The starting design is an 84-residue minibinder that lays its β-strands against a DUF1488 family protein from Variovorax. Nothing here was measured: the structures and the outcomes are all computed predictions.

Target sequence: MTEAIYCFDTATVRFAIYPDGPEGDRVVAEISEDPLRDLFGADGGGDTLVAAYQAHRATIDALALERHHEAPCHPVLLETHDFEMAGAHAD

Starting binder sequence: SAPLEVNIRRDKKRGIAEVSIWNEKAKPNEPPGQHIVMSLEDGDKFAKALKKAIKKGAKTLTFTTKDGEKIVLDLSDRVRLIVN

Predicted starting complex, target first:
Amino acid sequence: MTEAIYCFDTATVRFAIYPDGPEGDRVVAEISEDPLRDLFGADGGGDTLVAAYQAHRATIDALALERHHEAPCHPVLLETHDFEMAGAHAD
Amino acid sequence: SAPLEVNIRRDKKRGIAEVSIWNEKAKPNEPPGQHIVMSLEDGDKFAKALKKAIKKGAKTLTFTTKDGEKIVLDLSDRVRLIVN
């Protein structure tokens, strides 16, 4: 049972975050398959990408929430660069 | 766009179908997404059953795989179905 799906057209995992808690509004976010493979250990098809998201959900959801708070009107799409260390961001 | 999205993808190398279901209108206490792995045979049967239900204007579809996994879909609104 997952709250996330793999989106074949965009090569992303789509998931939901809840900025106002589990009873609040749902915000849809996505993470590219690249960080799931490169950073979170996914090694197969869509089911393994969803599993990698779930195994690291606390980290991924927290970053998605941060991005949502920074730009509430922008879609959240996490890429590998979003997981770079804090303070090394002025490129 | 349709509030219910269903994508059925055949993976011949693994001999499976991957089914992605996203319900934009899921209640806050319901998961909006389901990602399900089933046999190619079950995937074909599911695709056929869903296409038939949409064409008939059915309000729900219940589908059960050979392994006993149950999928319940609310078809009362628009449905976007992609089969690859």

On the binder's second strand, Trp22 rests among target Ile5, Arg14, Phe15 and Val28, while Ser20 hydrogen-bonds to the backbone of target Tyr6 and Glu18 to that of target Gly46 and Asp47. On the first strand, Glu5 forms a salt bridge with target Arg14, and Arg9 lies against target Phe8. His35, on the third strand, meets target Ile5, Tyr6, Gly46, Asp47 and Val50. In the binder's loops, the backbone of Glu24 and Ala26 hydrogen-bonds to target Arg26, and the binder's own Arg14 pairs with target Asp47. Each trial makes one substitution in the parent, the best binder so far.

Trial 1 makes Trp22Asp on the second strand, replacing the indole that contacts target Ile5, Arg14, Phe15 and Val28. The variant scores far below the parent, and the model cannot place it reliably on the target. A short, charged side chain probably leaves this largely nonpolar patch uncovered, and a carboxylate is costly to bury even with an arginine nearby.

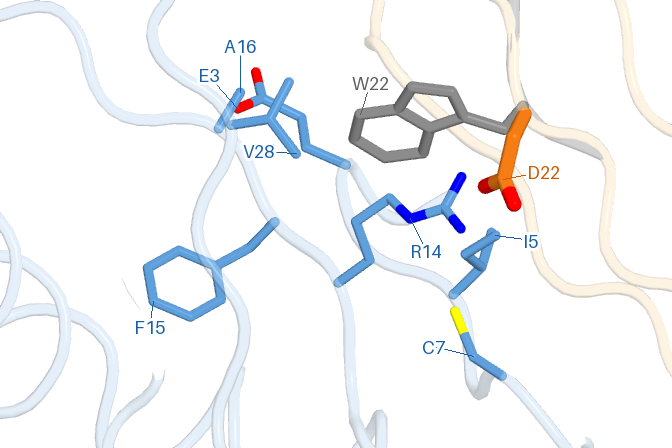
Trp22Asp overlaid on the parent's pose, with the old side chain in gray, the new one in orange and target residues including Ile5, Arg14, Phe15 and Val28 in blue. Only one of the repeated predictions is pictured each time, with dashes for its possible hydrogen bonds; the description keeps to bonds found in a majority of the models.

In trial 2, Glu18Thr changes the second-strand residue that touches target Phe8 and Gly46 and hydrogen-bonds to the backbone of Gly46 and Asp47. It ranks far worse, with no dependable binding pose. Target Gly46 and Asp47 begin a helix, where exposed backbone NH groups typically welcome a carboxylate. Threonine likely lacks the reach and charge to serve them, which seems to matter more than relieving the like-charge approach to target Asp47.

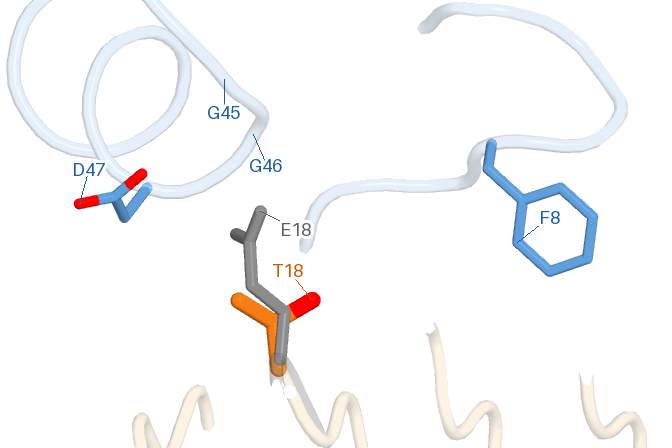
Glu18Thr beside target Phe8, Gly45, Gly46 and Asp47.

Trial 3 introduces Gln34Leu on the third strand, where the glutamine only grazes target Thr2, Ala4 and Ile5. The variant comes out ahead in the prediction and becomes the parent. Leu34 is similarly peripheral, brushing target Glu3, Ala4 and Ile5, but elsewhere binder Asn7 now meets target Phe8 and binder Pro31 meets target Thr2. The local contacts do not explain the gain; leucine may steady the strand or subtly reseat the binder.

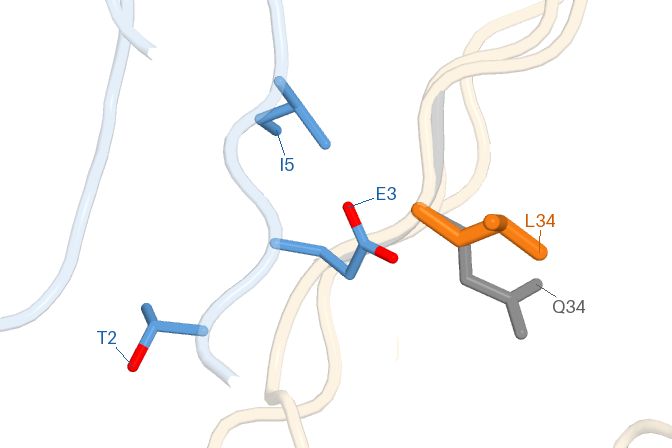
Gln34Leu near target Thr2, Glu3 and Ile5.

Trial 4 tests Asn7Lys on the first strand, at the residue now lying against target Phe8. By the model, this design is more likely to bind, and Lys7 is carried forward with Leu34. The lysine runs along target Cys7, Phe8 and Asp9 and forms a salt bridge with Asp9, although it also nears the positive target Arg14. Binder Ile82 and Asn84 gain contact with target Phe8, binder Glu18 loses it, and binder His35 loses its packing and hydrogen bond with target Tyr6. The longer aliphatic chain plausibly helps by covering more of the target's surface; this trial does not separate that effect from the charge.

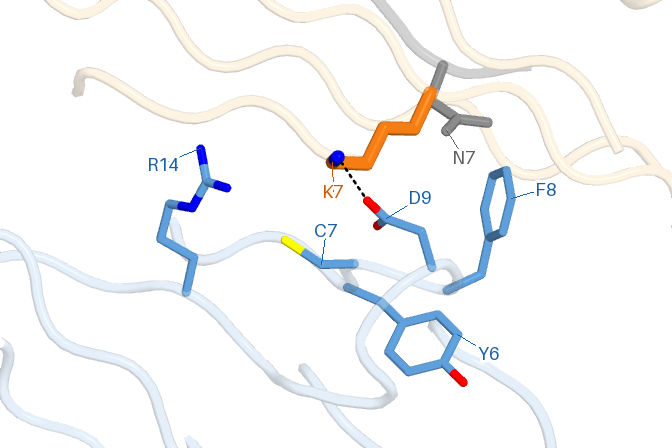
Asn7Lys with target Tyr6, Cys7, Phe8, Asp9 and Arg14.

In trial 5, Ile82Met alters a sixth-strand residue in contact with target Phe8 and Asp9. The two designs rank about level, so the parent keeps Ile82. Methionine touches the same target residues, suggesting that this site accepts either a branched or a flexible hydrophobic side chain of similar size.

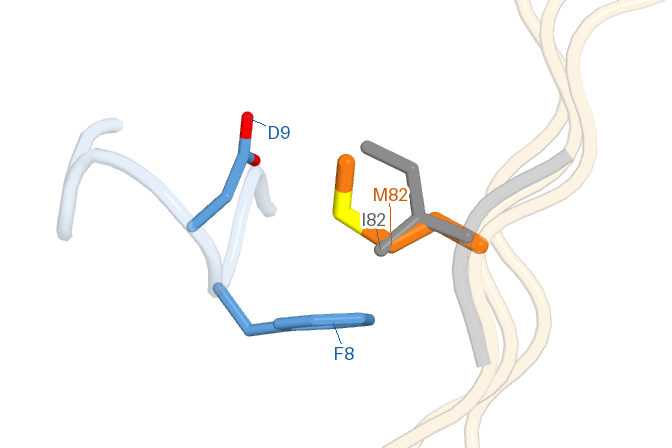
Ile82Met next to target Phe8 and Asp9.

Trial 6, Trp22Gln, puts a neutral amide in place of the ring system seated on target Ile5, Arg14, Phe15 and Val28. It comes out far behind in the prediction, and its placement on the target is uncertain. Since glutamine carries no charge, the loss of the broad nonpolar surface is the likelier common cause for this result and that of aspartate.

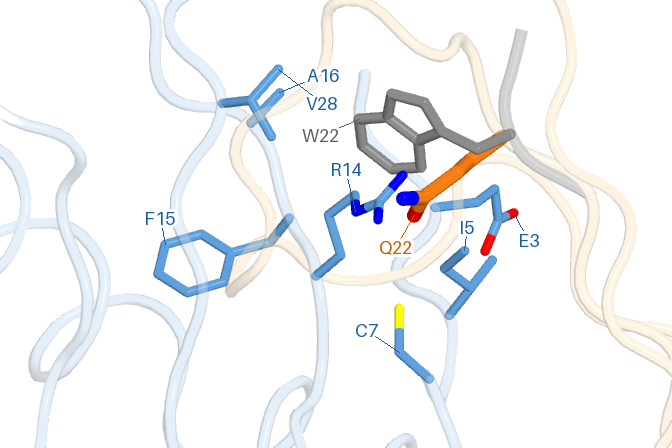
Trp22Gln superimposed on the parent's pose, among target residues including Ile5, Arg14, Phe15 and Val28.

Trial 7 makes Glu18His. In the current parent, the glutamate touches target Gly46 and hydrogen-bonds to the backbone of Gly46 and Asp47. The variant scores far below the parent and yields no trustworthy complex. Histidine can form hydrogen bonds, but its rigid, mostly neutral ring is probably, like threonine, a poor substitute for a carboxylate at the start of a helix.

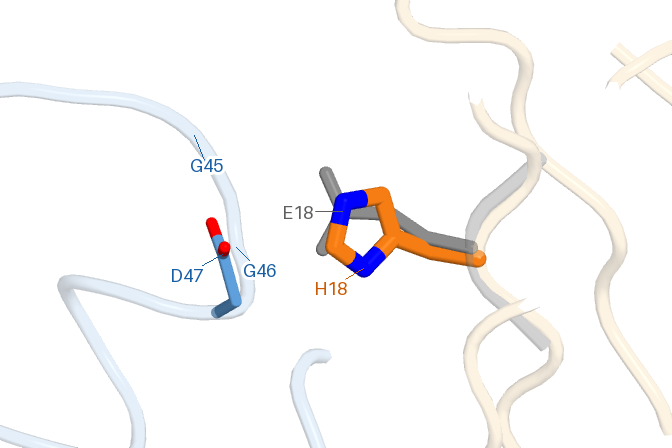
Glu18His laid onto the parent's pose beside target Gly45, Gly46 and Asp47.

In trial 8, Trp22His offers a different aromatic ring to the tryptophan's partners, target Ile5, Arg14, Phe15 and Val28. The model finds this variant far less likely to bind and does not settle on a pose. Aromatic character alone appears insufficient, since imidazole is smaller and more polar than indole and would cover less of the patch.

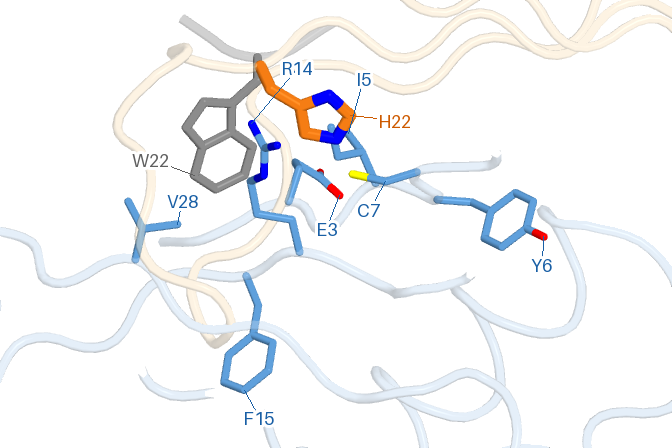
Trp22His overlaid on the parent's pose, with target residues including Ile5, Arg14, Phe15 and Val28.

Trial 9 introduces Glu5Thr on the first strand, where the glutamate forms a salt bridge with target Arg14. It ranks far worse than the parent, and the binder's position becomes unreliable. Threonine generally suits β-strands, so the missing charge pair is a more likely cause than a disturbed fold. That pair may also help orient target Arg14, which binder Trp22 touches.

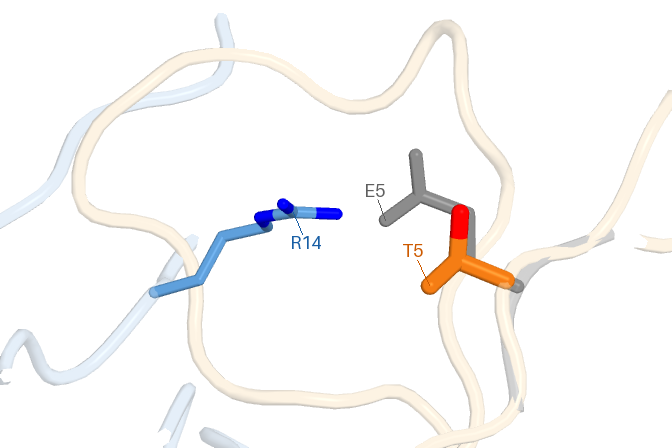
Glu5Thr placed on the parent's pose opposite target Arg14.

Trial 10 tests Asn84Trp at the binder's C-terminus, a loop position that contacts target Phe8. The substitution leaves the design far behind in the prediction. Trp84 still meets Phe8 and binder Val37 picks up target Asp47, but binder Lys7 loses target Cys7. The large ring finds no additional partner, and its bulk may push the binder's first strand out of its close fit.

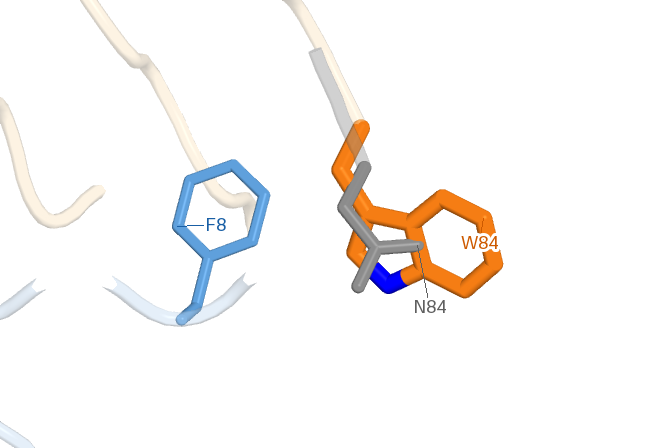
Asn84Trp beside target Phe8.

In trial 11, Lys7Glu reverses the charge of the side chain that lies along target Cys7, Phe8 and Asp9, pairs with Asp9 and approaches target Arg14. The variant scores far below the parent. Glu7 retains only Phe8, while binder Ile82 and Asn84 both lose that ring. Binder Glu18, His35 and Val37 gain contact with target Phe8, Tyr6 and Asp47, respectively. Repulsion from target Asp9 probably turns the glutamate away and loosens the surrounding packing.

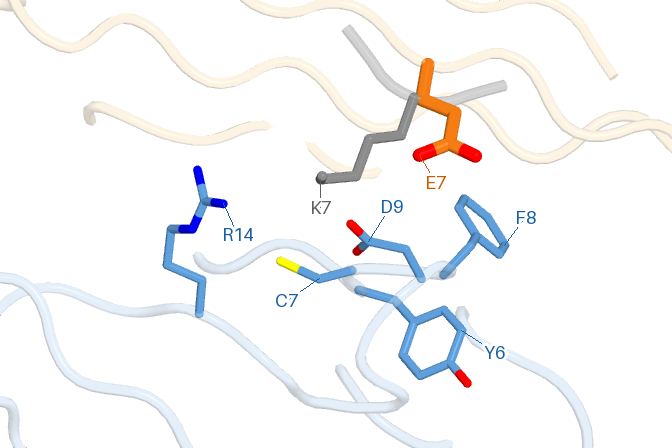
Lys7Glu with target Tyr6, Cys7, Phe8, Asp9 and Arg14.

Trial 12 makes Lys27Gln in a binder loop, at a residue whose backbone hydrogen-bonds to target Arg26 in the parent. By the model, the variant is about as likely to bind, and Lys27 stays. Gln27 preserves the hydrogen bond. Because the main chain makes this contact, exchanging one long polar side chain for another presumably matters little.

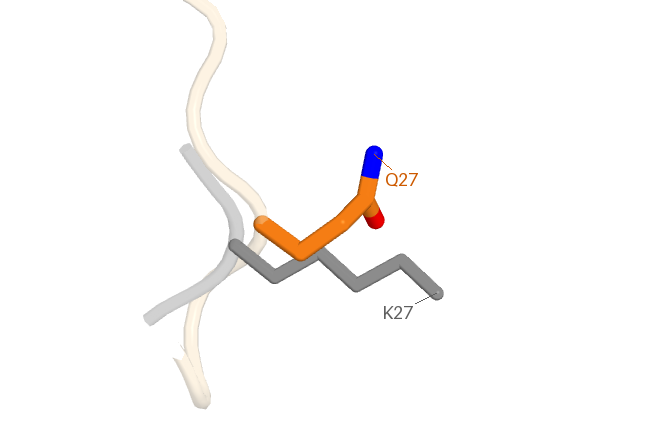
Lys27Gln, with no target residue near enough to be drawn.

Trial 13, Lys7Leu, places a nonpolar side chain where lysine spans target Cys7, Phe8 and Asp9 and forms its salt bridge. It scores about even with the parent, which is retained. Leu7 keeps Cys7 and Phe8 but has neither the pairing with Asp9 nor the like-charge approach to target Arg14. The salt bridge therefore appears dispensable. Lysine and leucine both reach target Cys7, whereas asparagine and glutamate do not, which points to aliphatic packing as the useful feature.

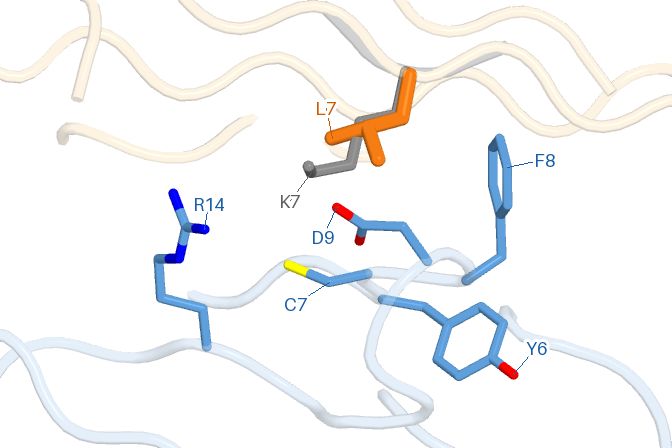
Lys7Leu alongside target Tyr6, Cys7, Phe8, Asp9 and Arg14.

In trial 14, Trp22Arg substitutes a long, positive side chain for the indole that covers target Ile5, Arg14, Phe15 and Val28. The design ranks far worse, and no convincing docked arrangement emerges. Size alone evidently does not replace tryptophan. The guanidinium group is probably too polar for this patch and may also be repelled by target Arg14.

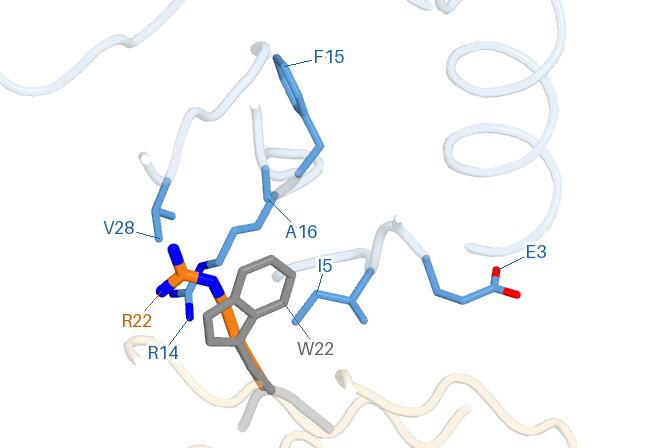
Trp22Arg superimposed on the parent's pose, near target residues including Ile5, Arg14, Phe15 and Val28.

Trial 15 tests Glu5Ser at the first-strand partner of target Arg14. The variant is far less likely to bind, by the model, and its orientation on the target is unresolved. Serine and threonine are both short and neutral, so their shared result suggests that this position needs the length or charge of glutamate, and perhaps both, to engage the arginine.

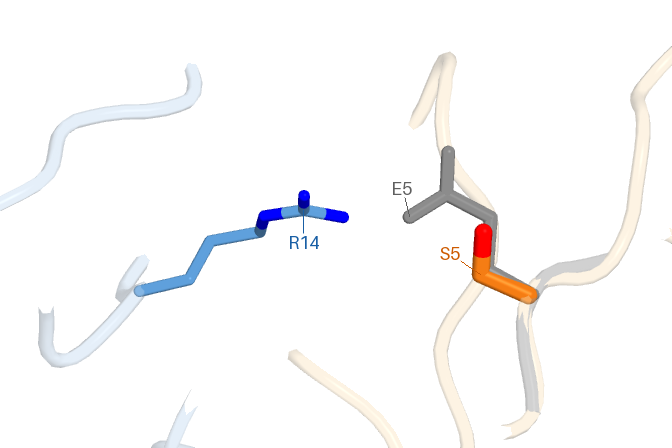
Glu5Ser laid onto the parent's pose near target Arg14.

Trial 16 introduces Asn84Phe at the terminal residue that touches target Phe8. It scores far below the parent. Phe84 keeps that contact, and binder His35 and Val37 gain target Tyr6 and Asp47, respectively. However, binder Lys7 loses target Cys7 and binder Ile82 loses target Phe8. As with tryptophan, an aromatic ring here seems to disturb the neighboring side chains that already fit around Phe8.

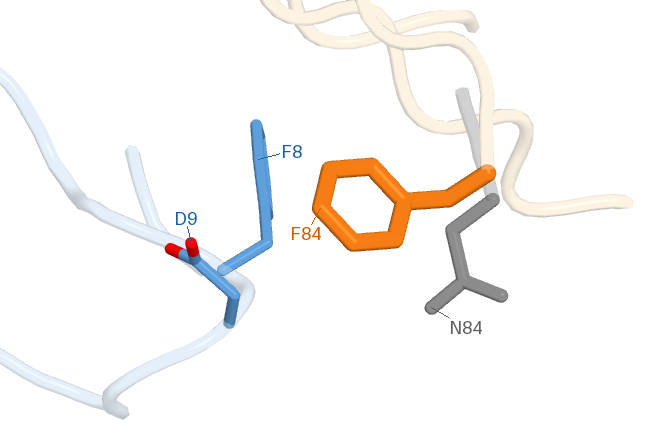
Asn84Phe next to target Phe8 and Asp9.

In trial 17, Ala26Glu adds an acidic side chain to a loop residue whose backbone hydrogen-bonds to target Arg26. The variant comes out far behind in the prediction, without a reliable pose. The contacts do not explain this, since glutamate could in principle make the same backbone bond. The larger, charged residue may alter the shape of the loop.

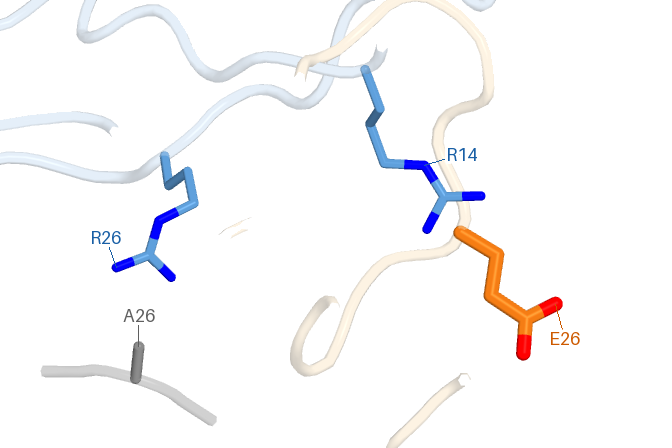
Ala26Glu overlaid on the parent's pose with target Arg14 and Arg26.

Trial 18 makes His35Phe on the third strand, where the parent's histidine touches target Asp47 and Val50. The variant ranks better and becomes the parent. Phe35 keeps both contacts and extends to target Ile5 and Gly46, while binder Arg9 gains target Tyr6. The histidine had already lost its hydrogen bond to Tyr6, so a nonpolar ring probably gives up little and better suits the space between target Ile5 and Val50.

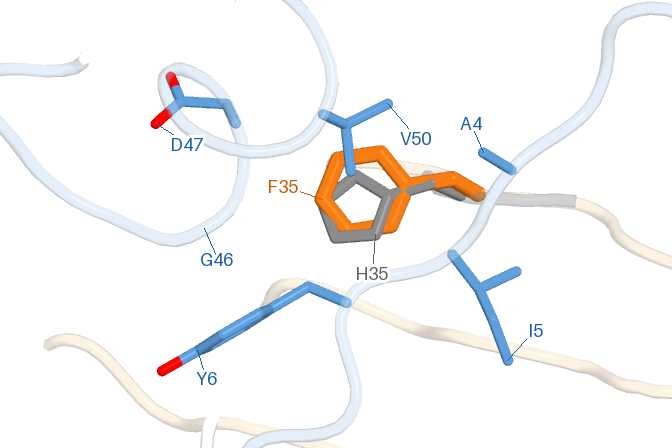
His35Phe among target Ala4, Ile5, Tyr6, Gly46, Asp47 and Val50.

The best design overall carries Gln34Leu, Asn7Lys and His35Phe. It ranks far better than the starting design, and its interface is predicted with confidence.

Final binder sequence: SAPLEVKIRRDKKRGIAEVSIWNEKAKPNEPPGLFIVMSLEDGDKFAKALKKAIKKGAKTLTFTTKDGEKIVLDLSDRVRLIVN

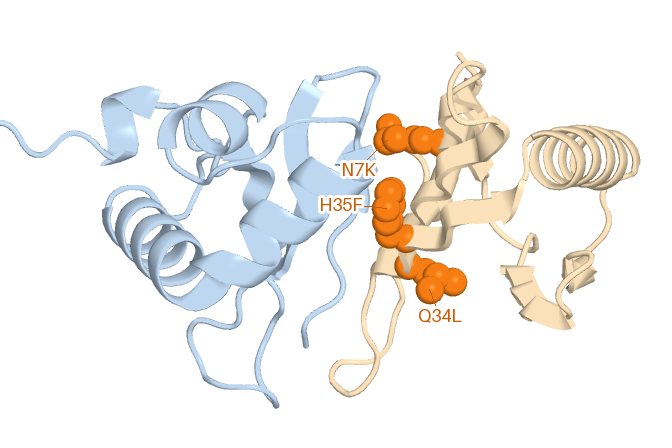
The whole final complex, with the target in pale blue, the binder in pale orange and the side chains changed by Asn7Lys, Gln34Leu and His35Phe as orange spheres.

For this target, the predictions favor nonpolar packing from the binder's strands, flanked by well-placed acidic residues. Binder position 22 calls for a broad, hydrophobic ring over target Ile5, Arg14, Phe15 and Val28, which only tryptophan supplies among the residues tried. Glutamate is favored at position 5, to pair with target Arg14, and at position 18, to meet the helix backbone at target Gly46 and Asp47. Phenylalanine suits position 35, between target Ile5 and Val50. Position 7 benefits from enough aliphatic length to cover target Cys7 and Phe8, from either lysine or leucine. Leucine is preferred to glutamine at the peripheral position 34, for reasons that remain unclear.

The predictions tolerate methionine at binder position 82 and glutamine at position 27, both of which preserve the existing contacts. They disfavor smaller or more polar replacements for Trp22, removal of the carboxylate at position 5 or 18, a negative charge at position 7 beside target Asp9, and glutamate at loop position 26. Bulky aromatic residues at position 84 are also disfavored, even though target Phe8 offers them an aromatic neighbor.